# Antibody Fv variants against a bacterial BRCT domain-containing protein

Target, a bacterial BRCT domain-containing protein: MNIRIQNFGENLLNRPSGREAFLMAKAYIFKDIKPTEEIVLDFEEIKVMTPSWLDEFITGIKTEFNNELKYINTENPSVSASLKTILV

Starting Fv, numbered sequentially along its heavy (H:) and light (L:) chains: VH: QVQLVQSGAEVKKPGSSVKVSCKASGGTFSNYIYSWVRQAPGQGLEYLGWIFLKFDIIKYNEKFKGRVTITADKSTSTAYMELSSLRSEDTAVYYCARSDEGSGATGISLDYWGQGTMVTVSS VL: DVVMTQSPLSLPVTLGQPASISCRSSQSVVDSFGNTVLYWFQQRPGQSPRRLIYKASNRSSGVPDRFSGSGSGTDFTLKISRVEAEDVGVYYCMQTVRDIPTFGQGTKLEIK

Predicted complex (target, then binder):
Amino acid sequence: MNIRIQNFGENLLNRPSGREAFLMAKAYIFKDIKPTEEIVLDFEEIKVMTPSWLDEFITGIKTEFNNELKYINTENPSVSASLKTILV
Amino acid sequence: QVQLVQSGAEVKKPGSSVKVSCKASGGTFSNYIYSWVRQAPGQGLEYLGWIFLKFDIIKYNEKFKGRVTITADKSTSTAYMELSSLRSEDTAVYYCARSDEGSGATGISLDYWGQGTMVTVSS
Amino acid sequence: DVVMTQSPLSLPVTLGQPASISCRSSQSVVDSFGNTVLYWFQQRPGQSPRRLIYKASNRSSGVPDRFSGSGSGTDFTLKISRVEAEDVGVYYCMQTVRDIPTFGQGTKLEIK
């Protein structure tokens, strides 16, 4: 399952919007996800992101789903920094 | 005011394809789920699939095994459903319907319906 | 697949009398948010369907209060307290607990 993070909007900057993005993904993206499916987070075309936004989004997924997470197109400096902060 | 205006009736031969359009007004097109539902003469409602442009999600009823293609054009606020390899049992009225985010339900609520498009498949 | 079974499939009713339509699902229609995602639609002759009830018991805007929905888990009921001539049509229940919704077979309501 591939999830384009840019689809959650232009303001990936705070915890409330990160939580809202997770709830939308839960409602429409993850509804019939199989336990064996991989969740691929795609950061293509992301201009700016914060660790707070990303932490809220990923924590929601890890709390309610056991699916493996992968990260692609992570070359943007704010994305890379946010991932390093969260995944330590 | 929400309106869903569908393309006109079509008569098709077996083995051909049909593409039905659904032009939407009211609100921001990409923020809604657009669904396709069909009804054969004298029969019940059958779900084909849906598109949600906000998250680039398209879901299909597997019964149709890739014969259905659902697309949308944000610039014209129009959703499309194409059914290929037509058979006589595909003769039906095809409806589009819109589900509003936050209409008291998470997911598909089918708040507004188009007028329907009759597709007749005959030799 | 969640199978939705309606009964009766044909419902002749005397004008002004109550009507009751049953819908049973093959599995629970409570989603991961705790919502009962069960819906009722009306299709008058020659018209598109319209939504009557959302989340099992909530009337859509513009739906008369003689329509009510109830039930939980797998058993649901649509009631019309006093049938009017304009209520003639086919009634469908629908679940959205899965990615692809499924409808009941429909119940045709007729005036006797």

However plausible they seem, all structures and binding effects described here were computed rather than measured.

## Trial 1: H:K54Q and H:G107V

When H:K54Q and H:G107V were modeled, the complex was destabilized relative to the start. In CDR-H2, H:Q54 only grazed target N7, as the lysine had. In CDR-H3, H:G107 had brushed target Y28 and K31, whereas valine brushed only Y28. Meanwhile, H:F55 traded its backbone hydrogen bond to target N7 for packing, so the added bulk apparently bought little.

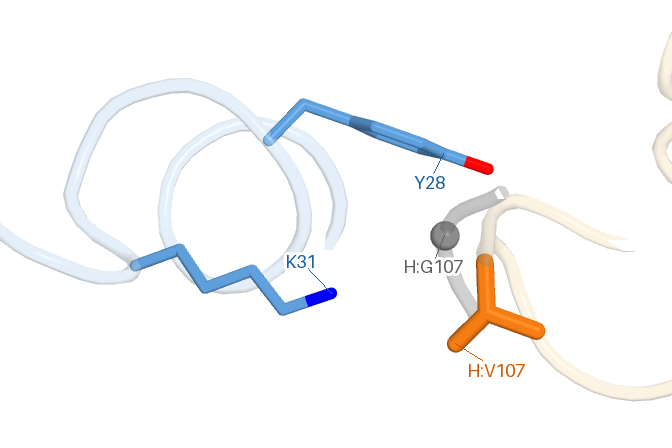
H:G107V with target Y28 and K31, the old side chain in gray, the new one in orange and the target residues in blue. These views use one predicted model apiece and draw its polar contacts as dashes; the text follows the consensus of the predictions, so the two can differ.

## Trial 2: H:D56L and L:D99K

Once H:D56L and L:D99K were in the sequence, predicted affinity was lower than at the start. Leucine could not reproduce the hydrogen bond from H:D56 in CDR-H2 to target N7, and the H:F55 backbone lost its bond to N7 too. In CDR-L3, L:K99 kept the backbone hydrogen bond and packing with target D32 while removing a like-charge pairing. Any electrostatic relief may have been outweighed by the lost bonds.

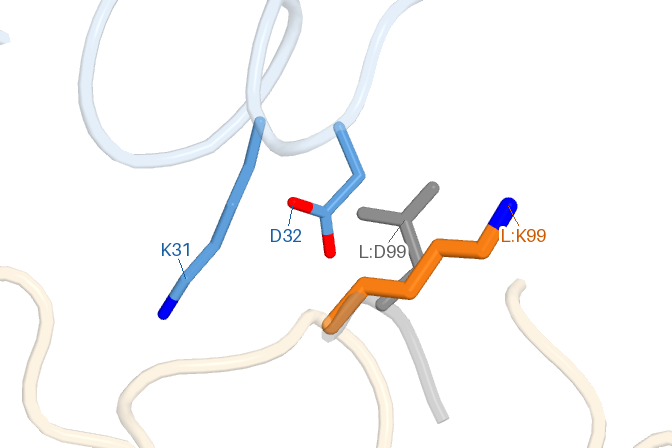
L:D99K with target K31 and D32.

## Trial 3: H:F55L and H:A105P

Where H:F55L and H:A105P were made, predicted affinity climbed, and this variant became the best design so far. H:F55 in CDR-H2 had rested against target F8 and M24. Leucine gave up the backbone bond to target N7 but extended the packing to Y28 and I29, suggesting that its branched shape suited this hydrophobic helical surface. In CDR-H3, H:P105 met target L23, where alanine had made no lasting contact. Either replacement could have supplied the gain.

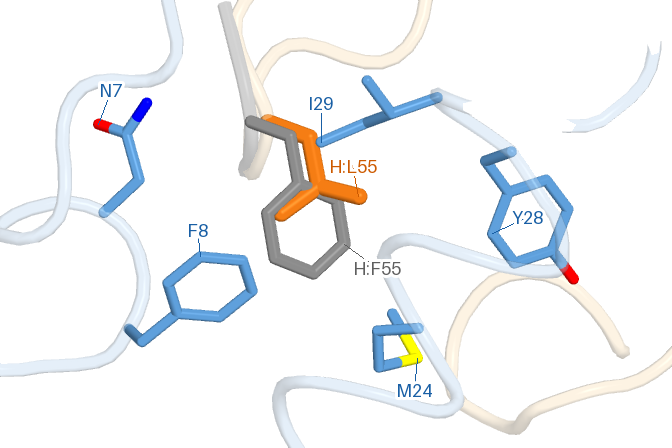
H:F55L with target N7, F8, M24, Y28 and I29.

## Trial 4: H:L55N and L:D99Y

For H:L55N and L:D99Y, the model expected binding to fall sharply. The variant could not be placed reliably on the target, leaving its contacts unknown. Polar asparagine was probably a poor substitute for leucine against target F8, M24, Y28 and I29, although the bulky tyrosine might also have disturbed the contacts L:D99 had made with target D32.

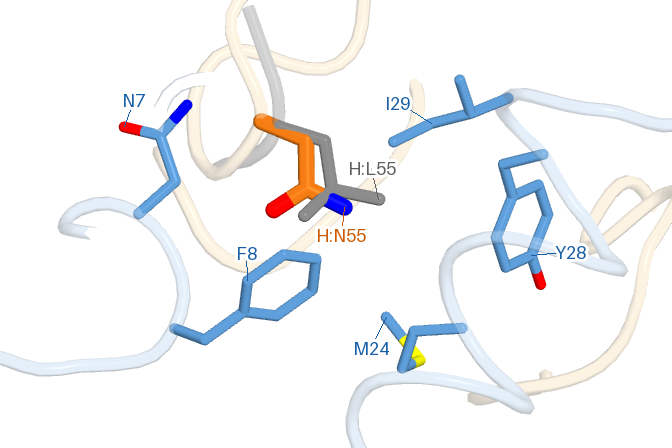
H:L55N laid onto the earlier design's pose, with target N7, F8, M24, Y28 and I29.

## Trial 5: H:I33V and H:E101V

The model's output for H:I33V and H:E101V was improved binding, and both were carried forward. In CDR-H1, the smaller H:V33 still packed against target Y28. In CDR-H3, H:E101 had only skimmed that ring, while valine settled against it, plausibly a better neighbor for an aromatic surface than a carboxylate. Elsewhere, H:K54 gained packing with target M24, and H:P105 lost its contact with target L23.

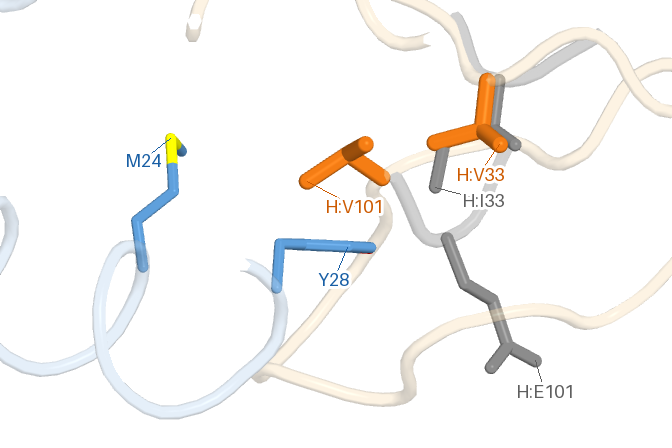
H:E101V and H:I33V with target M24 and Y28.

## Trial 6: H:K59L and L:S32E

With H:K59L and L:S32E, the complex was predicted to form far less readily. H:K59 in CDR-H2 had lightly touched target Y28 and I29, but leucine found no steady partner. In CDR-L1, the backbone hydrogen bond from L:S32 to target K26 disappeared, and glutamate hardly reached that lysine despite its opposite charge. Packing was also lost between H:K54 and target M24, and between L:R98 and target D32.

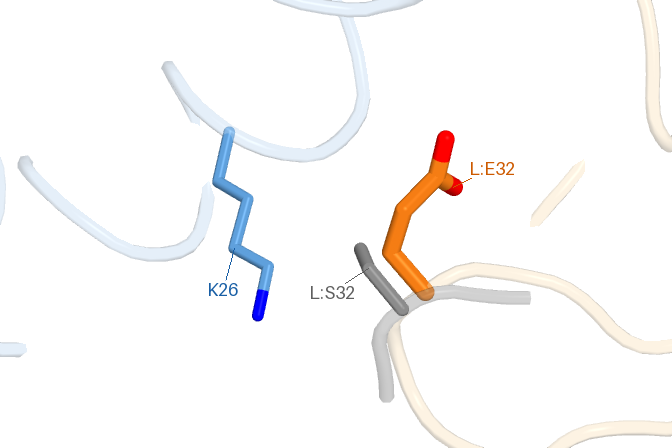
L:S32E with target K26.

## Trial 7: L:S32Y and L:D99K

When L:S32Y and L:D99K were modeled, the complex was strongly destabilized. The serine and aspartate had made backbone hydrogen bonds to target K26 and D32, respectively. Larger side chains may have unsettled both light-chain loops, but no dependable binding arrangement emerged to support that explanation.

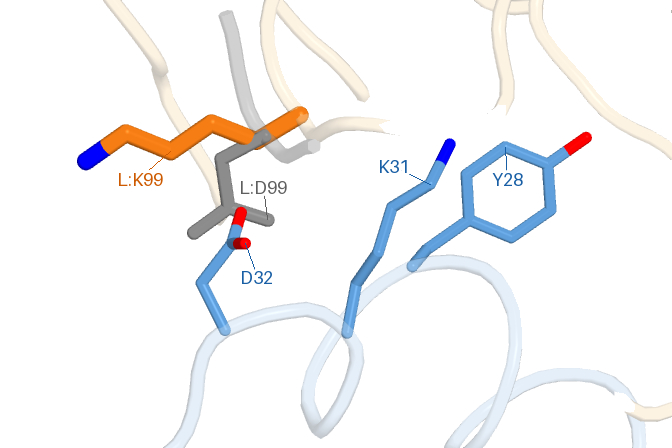
L:D99K with target Y28, K31 and D32.

## Trial 8: L:F33M and L:V97Y

Once L:F33M and L:V97Y were in place, computed affinity was lower. The ring of L:F33 in CDR-L1 had covered target L23, K26 and A27, whereas flexible methionine retained only L23. In CDR-L3, L:V97 had grazed target K31 and D32, and tyrosine grazed only K31. L:S32 gained a hydrogen bond to target K26 and L:R98 a salt bridge with target D32, which seemingly did not repay the lost packing.

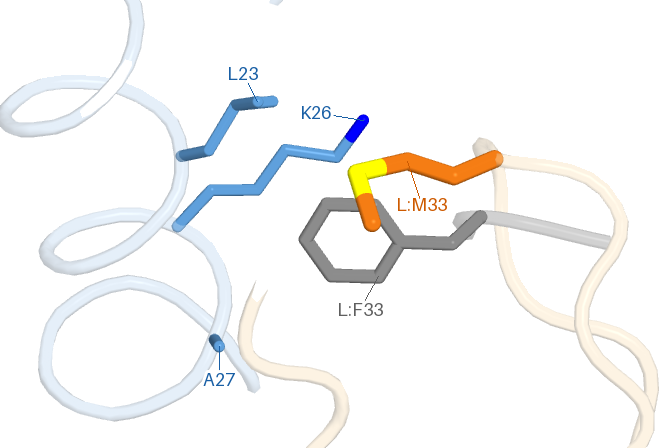
L:F33M with target L23, K26 and A27.

## Trial 9: L:V97I and L:D99H

Where L:V97I and L:D99H were made, predicted affinity slipped. Isoleucine, like valine, scarcely touched target K31 and D32. L:H99 kept the aspartate's backbone bond and packing with target D32, shed the like charge, and both packed against target K31 and hydrogen-bonded to its backbone. L:R98 also gained a salt bridge with target D32. These favorable-looking contacts did not explain the result.

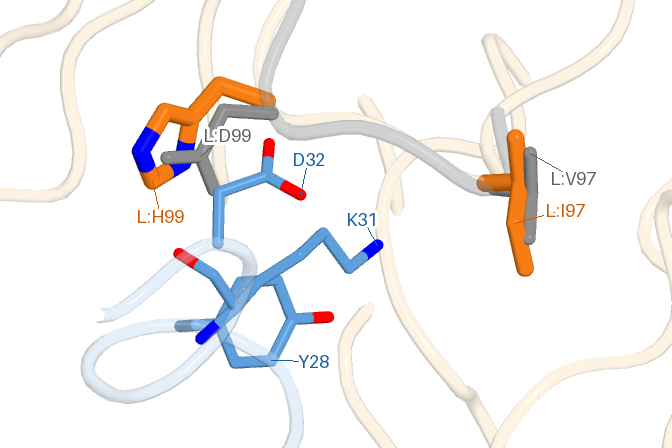
L:D99H and L:V97I with target Y28, K31 and D32.

## Trial 10: H:V101I and L:F33H

For H:V101I and L:F33H, the model expected binding to fall steeply. H:V101 had packed against target Y28, but the longer isoleucine only brushed M24 and Y28. L:H33 kept the phenylalanine's contacts with target L23 and K26 and lost A27. A poorer fit in the heavy chain and a smaller, more polar ring in the light chain could each have contributed.

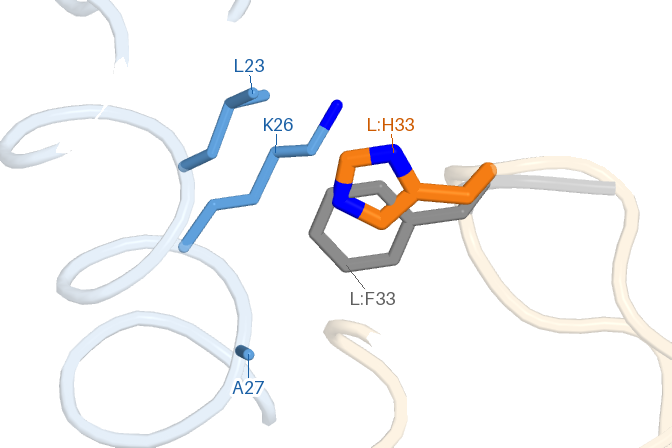
L:F33H with target L23, K26 and A27.

## Trial 11: L:F33Y and L:D99Y

The model's output for L:F33Y and L:D99Y was severely impaired binding. L:Y33 added a hydrogen bond to the backbone of target L23 and still packed against L23 and K26, but lost A27. L:Y99 retained the backbone bond and packing with target D32, adding packing with I29 and K31 and a bond to the I29 backbone. L:R98 gained a salt bridge with target D32. Apart from the loss at A27, the contacts offered little reason for so large a decline.

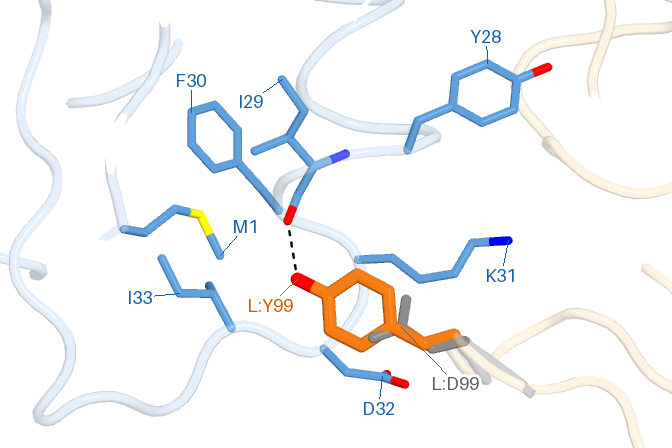
L:D99Y with target M1, Y28, I29, F30, K31, D32 and I33.

## Trial 12: H:V33E and H:V101L

With H:V33E and H:V101L, the modeled complex formed much less readily. Both valines had lain against target Y28. H:E33 made only glancing contact with it, and H:L101 had no consistent contact with the target. Introducing a charge at one position and a longer, differently branched side chain at the other probably stripped the tyrosine of useful packing.

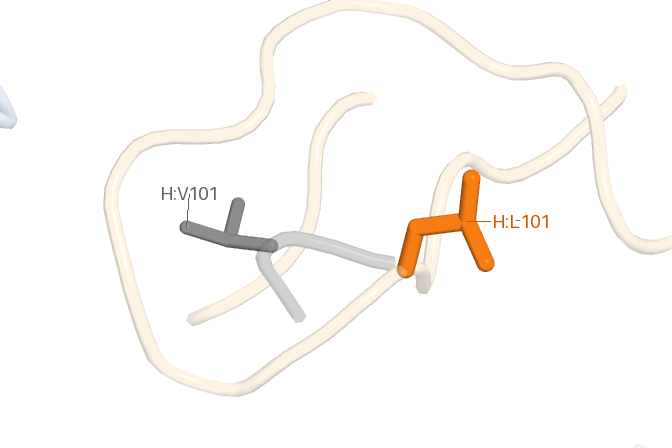
H:V101L with the old binder laid onto the new pose and no target residue close enough to be drawn.

## Trial 13: H:I57V and H:V101T

When H:I57V and H:V101T were modeled, the complex was stabilized, and this variant succeeded that of trial 5 as the best design so far. In CDR-H2, H:V57 kept the isoleucine's packing with target I29. H:T101, similar in shape to valine but carrying a hydroxyl, stayed against target Y28. H:K54 lost its packing with target M24, so the contacts showed that both side chains fitted without revealing why the pair did better.

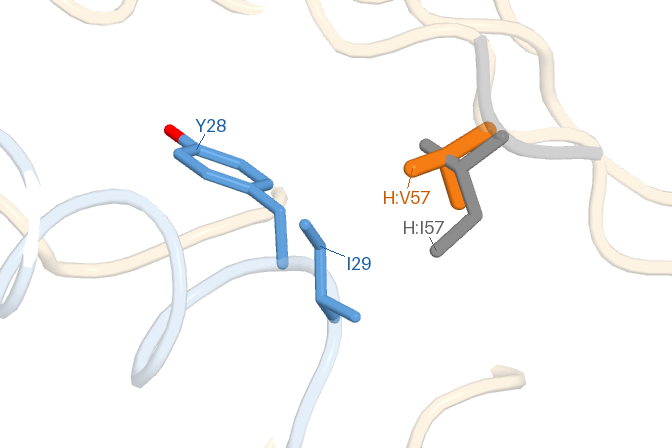
H:I57V with target Y28 and I29.

## Trial 14: H:L55E and L:F33T

Once H:L55E and L:F33T were in the sequence, predicted affinity was far lower. No trustworthy placement on the target was obtained. Glutamate put a charge where leucine had met target F8, M24, Y28 and I29, while threonine removed the ring that had spanned target L23, K26 and A27. Both packing sites were probably compromised.

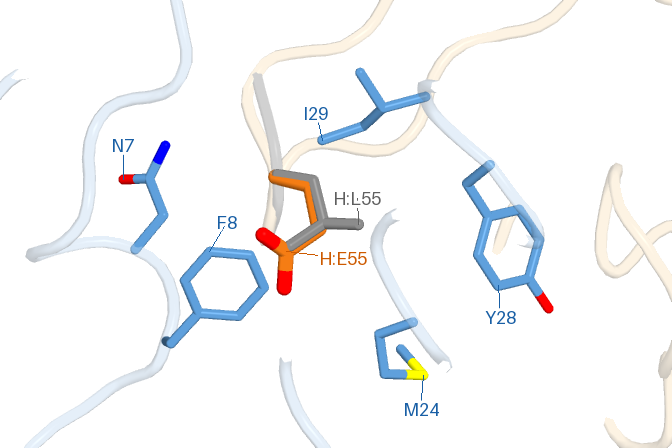
H:L55E laid onto the earlier design's pose, with target N7, F8, M24, Y28 and I29.

## Trial 15: H:F52Y and L:D99H

Where H:F52Y and L:D99H were made, computed affinity slipped. In CDR-H2, H:Y52 packed against target M24 and Y28 as phenylalanine had, with no new bond to the target for its hydroxyl. L:H99 removed the like charge and kept the backbone bond to target D32, but shifted its packing from D32 to K31. Neither change stood out as the cause.

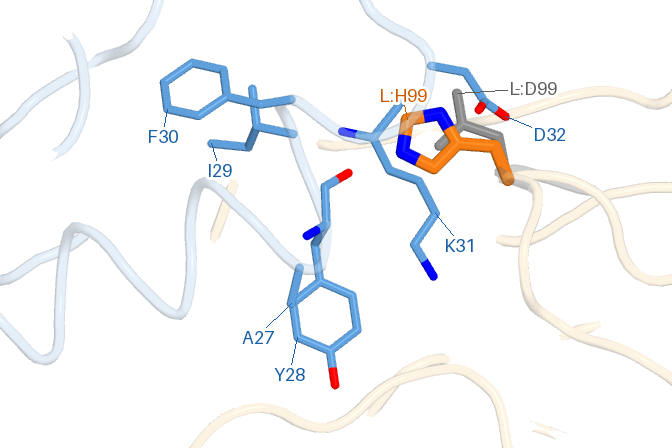
L:D99H with target A27, Y28, I29, F30, K31 and D32.

## The final design: H:I33V, H:F55L, H:I57V, H:E101T and H:A105P

The trial 13 variant was the best overall, with a confidently modeled interface and far better predicted binding than the start.

Final sequence: VH: QVQLVQSGAEVKKPGSSVKVSCKASGGTFSNYVYSWVRQAPGQGLEYLGWIFLKLDVIKYNEKFKGRVTITADKSTSTAYMELSSLRSEDTAVYYCARSDTGSGPTGISLDYWGQGTMVTVSS VL: DVVMTQSPLSLPVTLGQPASISCRSSQSVVDSFGNTVLYWFQQRPGQSPRRLIYKASNRSSGVPDRFSGSGSGTDFTLKISRVEAEDVGVYYCMQTVRDIPTFGQGTKLEIK

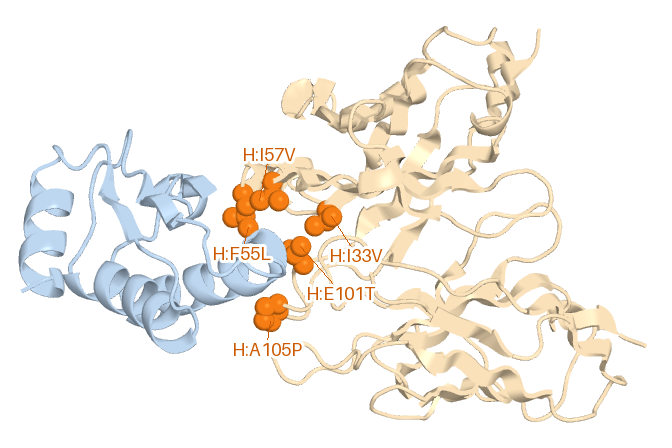
The whole final complex, with the target in pale blue, the binder in pale orange and the side chains that differ from the start as orange spheres.

## What the predictions favored against this target

Because replacements came in pairs, preferences at single positions remained inferences. The predictions favored compact, uncharged side chains around target Y28 and its helical neighbors: valine at H:33 and H:57, leucine at H:55, and a small β-branched threonine or valine at H:101. The rings of H:W50 and H:F52 completed the packing around Y28, while L:F33 covered target L23, K26 and A27.

The favored polar contacts were the hydrogen bond from H:D56 to target N7 and backbone bonds from H:G107, L:S32, L:T96 and L:D99 to target Y28, K26, K31 and D32, respectively.

The changes to avoid, by these predictions, were polar or charged residues at H:55, glutamate at H:33, longer side chains at H:101 or L:32, and loss of the phenylalanine at L:33. Every variant that replaced L:D99 also fared worse, so its like charge beside target D32 was not reason enough to change it.